The surface this binder covers combines an exposed strand edge, several helices and a long loop, and is dotted with tyrosines and acidic residues. It belongs to an SprT-like domain-containing protein from an unclassified Caudoviricetes virus, shown here as what may be a single domain. Every structure and binding outcome below is computed, with no affinity measurement behind it.

Target sequence: MKNRNVISVVGGVKHERHIAEKCVAHMIDKLMPRMKTLDIEVEIKNIPGSAIGYCDMQDTNREFTLEIQKGLTLKELVTTVVHEMIHVKQYARKEMDVEGKTWKRCFVVEGTGYYDLPWEKEAYRLQDKYAQSVWDADIL

Starting minibinder, 69 residues: IMETPKARKALSIVFKSPDNGMSVEEKARILRKNGVTLEFLKRVVNKPEFRQMKKLLKLIIEQMEEEEQ

Modelled complex:
Amino acid sequence: MKNRNVISVVGGVKHERHIAEKCVAHMIDKLMPRMKTLDIEVEIKNIPGSAIGYCDMQDTNREFTLEIQKGLTLKELVTTVVHEMIHVKQYARKEMDVEGKTWKRCFVVEGTGYYDLPWEKEAYRLQDKYAQSVWDADIL
Amino acid sequence: IMETPKARKALSIVFKSPDNGMSVEEKARILRKNGVTLEFLKRVVNKPEFRQMKKLLKLIIEQMEEEEQ
């Protein structure tokens, strides 16, 4: 049985991988301090299109791949990893249903606008506070 | 998902609730102008985060595919 979280970071340059690993670990401690079964792979790469970060749940709500745009500034990198880790929390704690139908067990109305999606509202609302907590911890 | 600020603004305009009455052609134009590509839309159309916009996403995808032929 798994009793330690696993963080794997691939791609990008060495300092990007170091920063991403530290941010992920910090966010687990802040958001999910009692979870010990998380498996998080971070892929730092050139993401085609307009996204600079993705959070994909894999086979279970303990297994995730984050894609993070390579070449971000330090501030952008920290904020983006923080943002995607808020989504990890939303899935791992079952706040967001895996089919996108409910938020905290309430149905989300079809046609809800992009700014009104509760999972993105939460992530954008909290990311600056948690990014500041990374800076304040002086862990990078 | 985190997007560039330009793309995030375009997505917010195009996928506004209640619908703002723009045609699918105008929506596609705004998205392209702001860096939201057909590849991005195809990637997200089936993601749970975008479930509530899936019908409109499919229409915009069809529009963009037609324009690229």

All substitutions are in the binder. Each candidate is built from and compared with the current lead, initially the starting design.

## Alanine at 48

Binder Pro48 sits in a loop against target Val98 and Glu99. What does Pro48Ala do?

It is predicted to diminish binding. Alanine keeps Glu99 but loses Val98, and binder Glu49 loses its hydrogen bond to target Tyr91. The proline ring probably supplies both contact surface and loop shape.

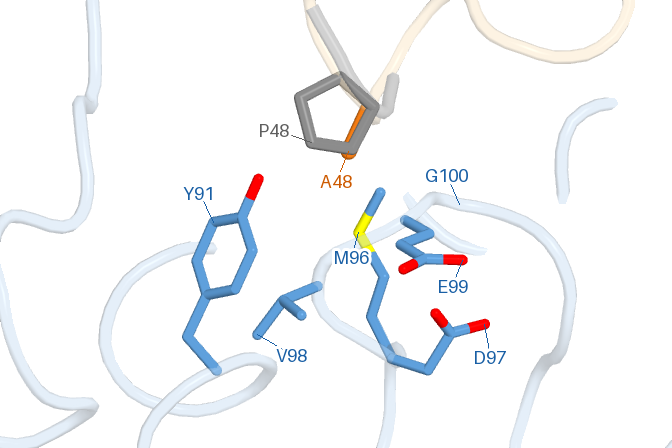
Pro48Ala near target Val98 and Glu99, with the old side chain gray, the new one orange and target residues blue. Here and below, any dashes link polar atoms that lie close in one sampled model; the text counts only contacts that most of the models share.

## Leucine at 48

Can Pro48Leu stand in for the ring against target Val98 and Glu99?

This candidate is predicted to bind far more weakly. It has no reliable placement on the target, so its contacts cannot be read. With alanine also unfavorable, proline's shape seems to matter more than hydrophobic bulk.

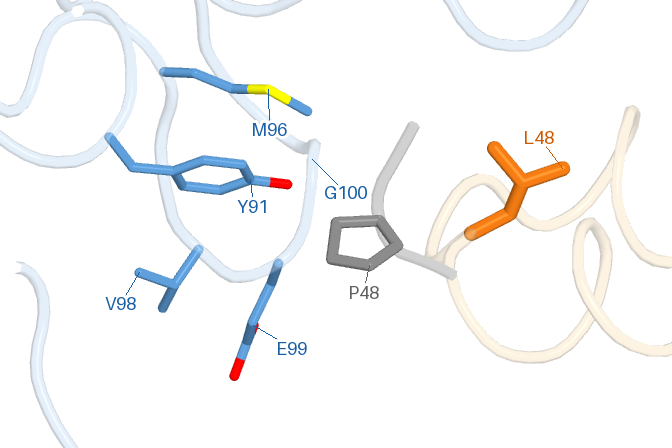
Pro48Leu laid onto the earlier design's pose, near target Val98 and Glu99.

## Glutamate at 16

Binder loop residue Lys16 only grazes target Gly113. Does reversing its charge with Lys16Glu matter?

The reversal is predicted to impair binding. Glutamate is equally peripheral, but backbone hydrogen bonds from binder Phe15 to target Tyr114 and binder Gln52 to target Gly111 disappear. Added negative charge may be unwelcome near this acidic target loop.

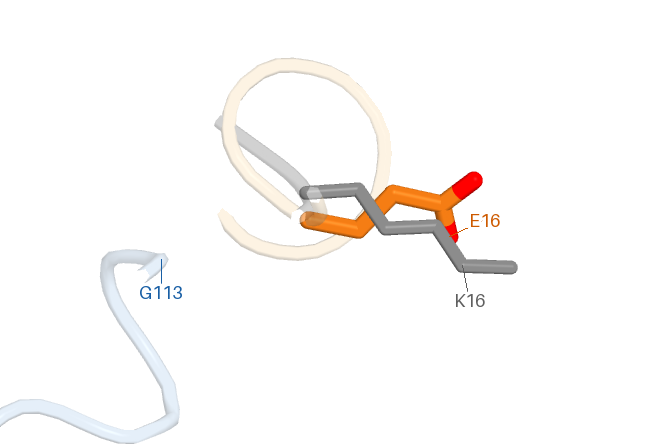
Lys16Glu beside target Gly113.

## Glycine at 12

Binder Ser12, in the first helix, rests against target Tyr115. What follows when Ser12Gly removes its side chain?

The substitution is predicted to boost binding and gives the new lead. Glycine just brushes target Tyr114 and Tyr115, while binder Glu3 trades its side-chain hydrogen bonds to target Tyr114 and Tyr124 for one to target Ser50. Although glycine usually costs helix stability, it may let this helix settle more comfortably beside the rings.

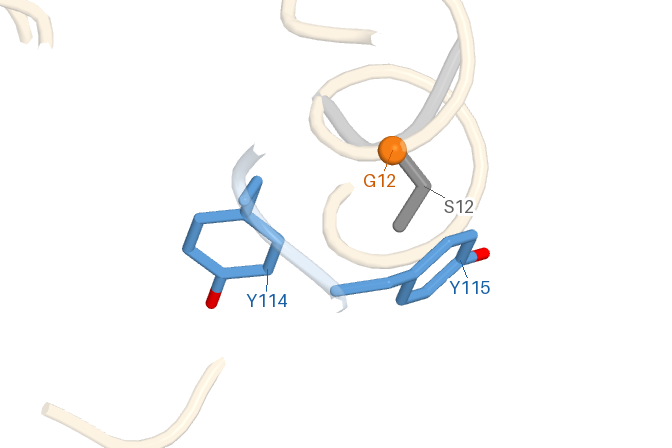
Ser12Gly beside target Tyr114 and Tyr115.

## Aspartate at 51

Binder loop residue Arg51 lies against target Gly100 and Lys101, close to the lysine's like charge. How does Arg51Asp fare?

It is predicted to destabilize the complex. A salt bridge with Lys101 forms, but the Gly100 contact goes. Arginine's reach may be worth more than an exposed charge pair, especially with acidic target residues nearby.

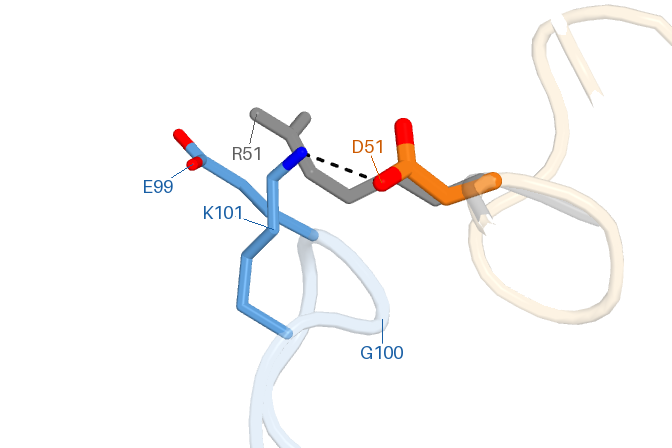
Arg51Asp near target Glu99, Gly100 and Lys101.

## Tyrosine at 12

Binder Gly12 hardly meets target Tyr114 and Tyr115. What happens when Gly12Tyr adds a ring?

Binding is predicted to be greatly impaired. Tyrosine does contact Tyr115, but binder Ser17 loses target Thr112. Glycine ranks above both serine and tyrosine, suggesting that there is little room here.

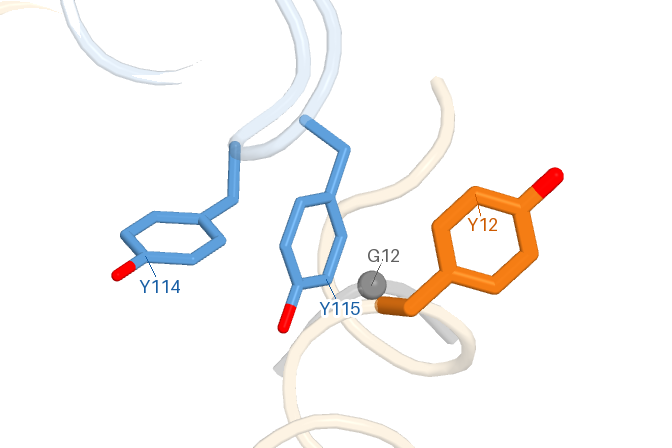
Gly12Tyr beside target Tyr114 and Tyr115.

## Histidine at 1

Binder Ile1 leans on target Tyr54, its backbone hydrogen-bonding to target His83, His87 and Glu120. What does Ile1His change?

Predicted binding stays about the same, and the lead stands. Histidine keeps these contacts and adds a backbone hydrogen bond to target Glu84. The terminal backbone probably does much of the anchoring.

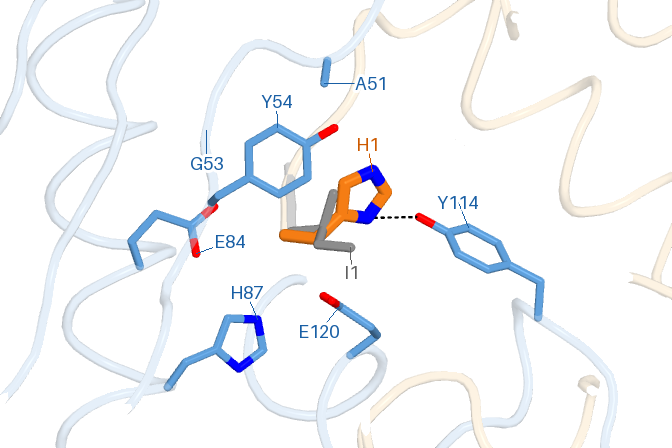
Ile1His among target Tyr54, Glu84, His87 and Glu120.

## Methionine at 44

Binder Val44, in the third helix, skims target Tyr54. What comes of the longer side chain of Val44Met?

Predicted binding hardly moves, so valine stays. Methionine reaches target Tyr114, but other binder residues already cover that ring, which may leave little to gain.

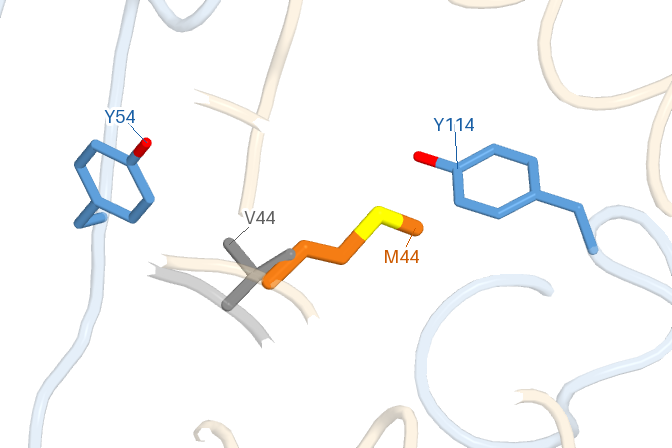
Val44Met near target Tyr54 and Tyr114.

## Positions 1, 3 and 49

Binder Ile1 touches target Tyr54, and binder Glu3 hydrogen-bonds to target Ser50. Binder loop residue Glu49 hydrogen-bonds to target Tyr91 and lies against target Met96 and Trp119. What is the effect of Ile1Val/Glu3Leu/Glu49Leu?

Together they are predicted to diminish binding sharply. Val1 keeps Tyr54 and Leu3 contacts target Ala51 and Tyr114, but Leu49 abandons its site for Tyr114. Binder Phe15 also loses its backbone bond to that tyrosine. The vacated site is a plausible cause, though no substitution is isolated.

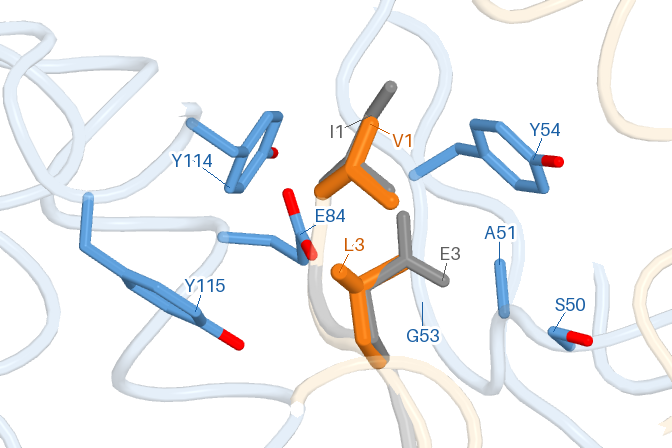
Ile1Val and Glu3Leu near target Ser50, Ala51, Tyr54 and Tyr114.

## Leucine at 40

Binder Phe40, in the third helix, covers target Ala51 and Tyr54. Does Phe40Leu alter the picture?

The candidate is predicted to bind about as well and is not carried forward. Leucine keeps Ala51 and exchanges Tyr54 for target Ser50, so an aromatic ring appears optional.

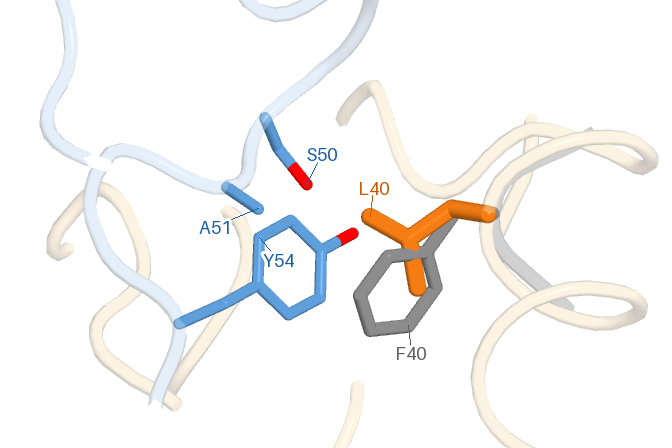
Phe40Leu near target Ser50, Ala51 and Tyr54.

## Isoleucine at 4

Binder loop residue Thr4 pairs backbone to backbone with target Ser50. What does Thr4Ile bring?

It leaves predicted binding essentially unchanged, and threonine remains. Isoleucine preserves the pairing and adds contact with Ser50. The main chain probably matters most, and both branched side chains suit it.

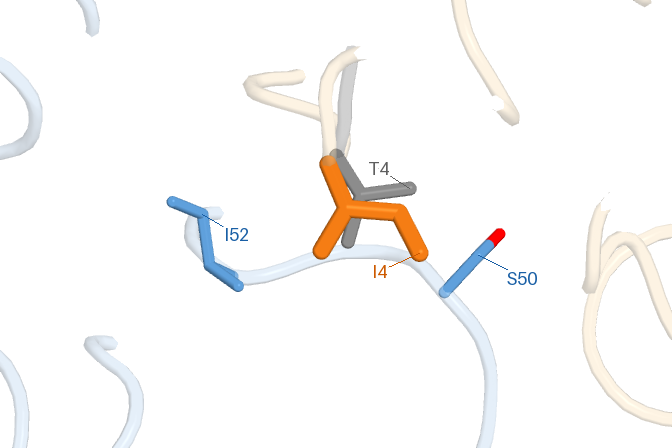
Thr4Ile beside target Ser50 and Ile52.

## Arginine at 52

Binder loop residue Gln52 touches target Val108, hydrogen-bonds to the backbone of target Gly100 and Glu110, and pairs its own backbone with target Gly111. How does Gln52Arg compare?

The predictions show no real difference, and the lead is unchanged. Arginine keeps Val108 and Gly111 and forms a salt bridge with Glu110. That may merely offset the glutamine hydrogen bonds it replaces.

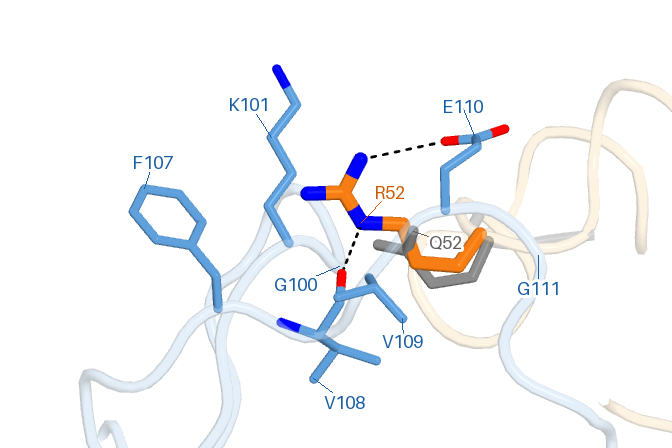
Gln52Arg near target Val108, Glu110 and Gly111.

## Valine at 1

Binder Ile1 still rests on target Tyr54, with its backbone held by target His83, His87 and Glu120. What does Ile1Val do alone?

It is predicted to stabilize the complex, and this candidate becomes the lead. Valine keeps Tyr54 and His83, while binder Glu49 switches its hydrogen bond from target Tyr91 to His87. The contacts do not clearly explain the gain, though a smaller side chain may fit more easily. Valine itself is thus unlikely to have caused the earlier triple's predicted loss.

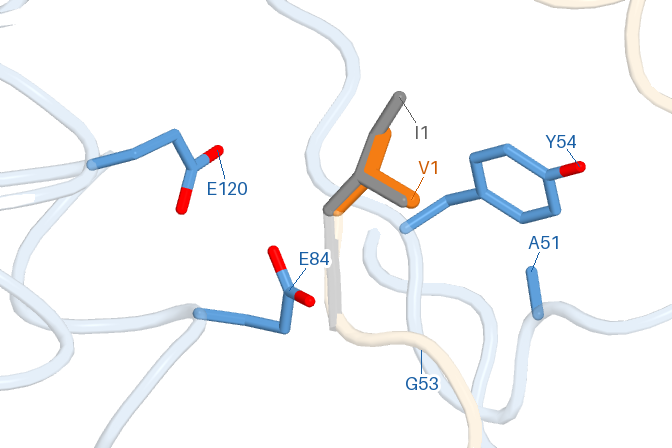
Ile1Val near target Tyr54, Glu84 and Glu120.

## Isoleucine at 53

Binder loop residue Met53 lies across target Tyr114 and Leu117. What results from Met53Ile?

Predicted binding holds level, and methionine is retained. Isoleucine makes only glancing contact with target Thr112 and Tyr114, but binder Phe15 now presses against Tyr114, perhaps compensating.

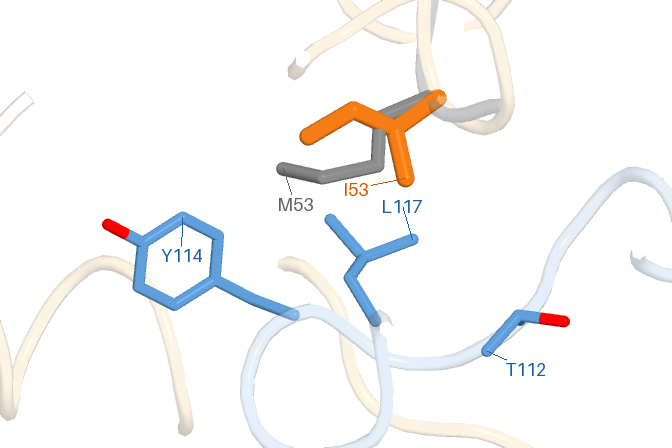
Met53Ile near target Thr112, Tyr114 and Leu117.

## Tyrosine at 8

Binder Arg8, in the first helix, runs along target Tyr115 and Tyr124. How does Arg8Tyr perform among these rings?

Its predicted binding is comparable, so arginine stays. Tyrosine keeps both contacts and adds target Tyr114. Either a flat guanidinium group or a ring seems able to cover this patch.

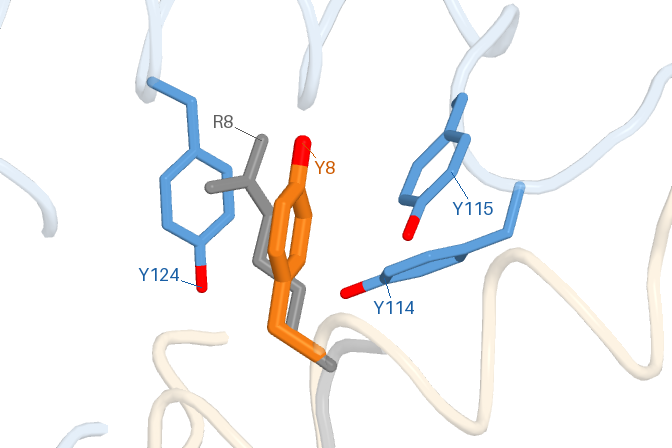
Arg8Tyr among target Tyr114, Tyr115 and Tyr124.

## Positions 8, 49 and 59

Binder Arg8 contacts target Tyr115 and Tyr124. Binder Glu49 hydrogen-bonds to target His87 and lies against target Met96 and Trp119, while binder Leu59, in the fourth helix, has no lasting target contact. What does Arg8His/Glu49Leu/Leu59Glu do?

The combination is predicted to impair binding severely. His8 keeps its tyrosines and Glu59 stays clear of the target, but Leu49 loses His87 and Met96 and only brushes Trp119. Glu49Leu appears in both strongly unfavorable triples, making it the main suspect. Still, it is never tested alone, and Leu59Glu could disturb the binder's fold.

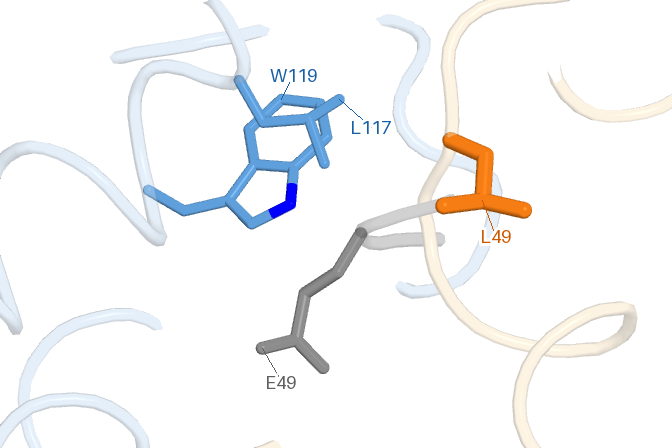
Glu49Leu near target Leu117 and Trp119, with the old binder laid onto the new pose.

## Positions 3, 11 and 52

Binder Glu3 hydrogen-bonds to target Tyr114 and Tyr124, and binder Leu11, in the first helix, touches Tyr114. Binder Gln52 bonds to the target loop's backbone and contacts target Val108, Glu110, Leu117 and Trp119. Where does Glu3Leu/Leu11Met/Gln52Pro leave the design?

It is predicted to bind more tightly, and all three enter the lead. Leu3 meets target Ala51, Met11 keeps Tyr114, and Pro52 sits against Val108, Leu117 and Trp119 while retaining the backbone bond to target Gly111. Nonpolar contact and a stiffer loop may outweigh the lost side-chain hydrogen bonds, but the credit cannot be divided.

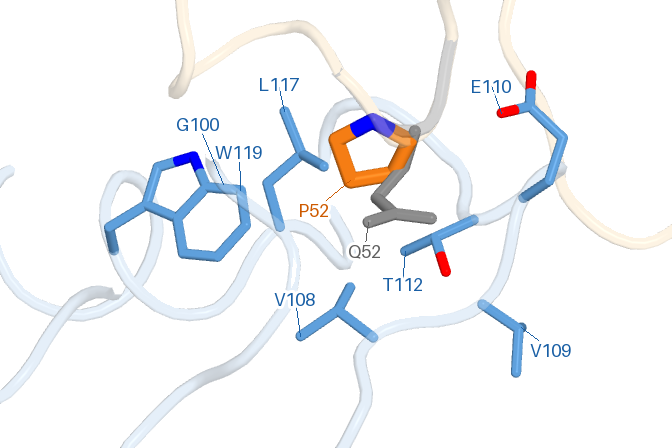
Gln52Pro near target Val108, Leu117 and Trp119.

## Positions 49, 51 and 52

Binder Glu49 contacts target Met96 and Trp119, near the like charge of target Glu120. Binder Arg51 touches target Gly100 and Lys101, and binder Pro52 touches target Val108, Leu117 and Trp119. What does Glu49Gln/Arg51Leu/Pro52Asn yield?

The set is predicted to bind more weakly and is dropped. Gln49 keeps its site and adds hydrogen bonds to target Tyr91 and the backbone of target Cys55. Leu51 shifts to target Glu99, and Asn52 bonds to the backbone of target Val109 but loses Leu117 and Trp119. Lost packing may outweigh the new polar contacts, with no single substitution singled out.

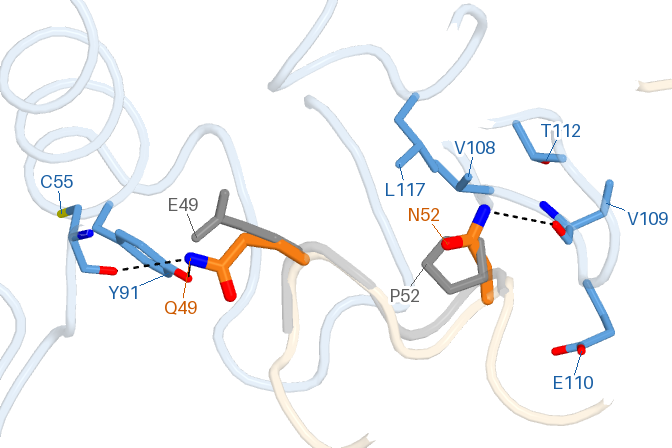
Pro52Asn and Glu49Gln near target Cys55, Tyr91, Val108, Val109 and Leu117.

## What the target favors

The best design carries Ile1Val/Glu3Leu/Leu11Met/Ser12Gly/Gln52Pro. It is predicted to bind far more tightly than the start, with a confidently modelled interface.

Final sequence: VMLTPKARKAMGIVFKSPDNGMSVEEKARILRKNGVTLEFLKRVVNKPEFRPMKKLLKLIIEQMEEEEQ

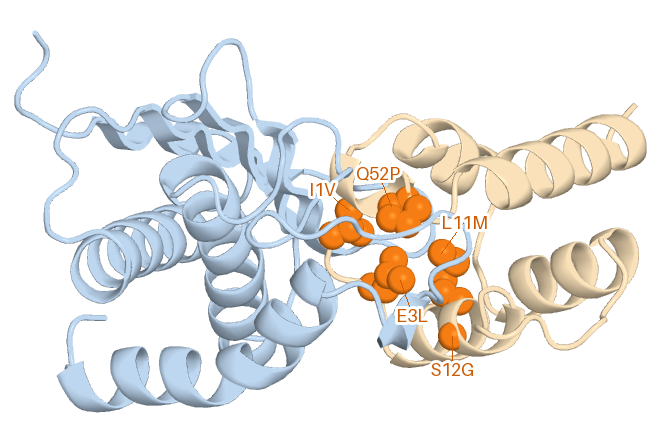
The final complex, target pale blue and binder pale orange, with side chains that differ from the start as orange spheres.

The predictions favor an extended binder N-terminus whose backbone pairs with target Ser50, Ile52 and Gly53 and reaches His83, Glu84, His87 and Glu120. Compact valine is preferred at binder position 1. Binder Arg8, Met11 and Phe15 cover the target's tyrosine patch around Tyr114, where glycine is favored at binder position 12. Binder Arg43 and Lys47 form salt bridges with target Asp56, though neither is varied.

In the binder's loop, the predictions favor proline at 48, a long polar residue at 49 and arginine at 51. Proline at 52, against target Val108, Leu117 and Trp119, is supported only in combination. Binder positions 4, 8, 40, 44 and 53 tolerate the single replacements tried.

The predictions argue against bulk at binder position 12, replacing binder Pro48, acidic residues at 16 or 51 and, less certainly, leucine at 49. An added salt bridge or hydrogen bond does not by itself mean tighter predicted binding.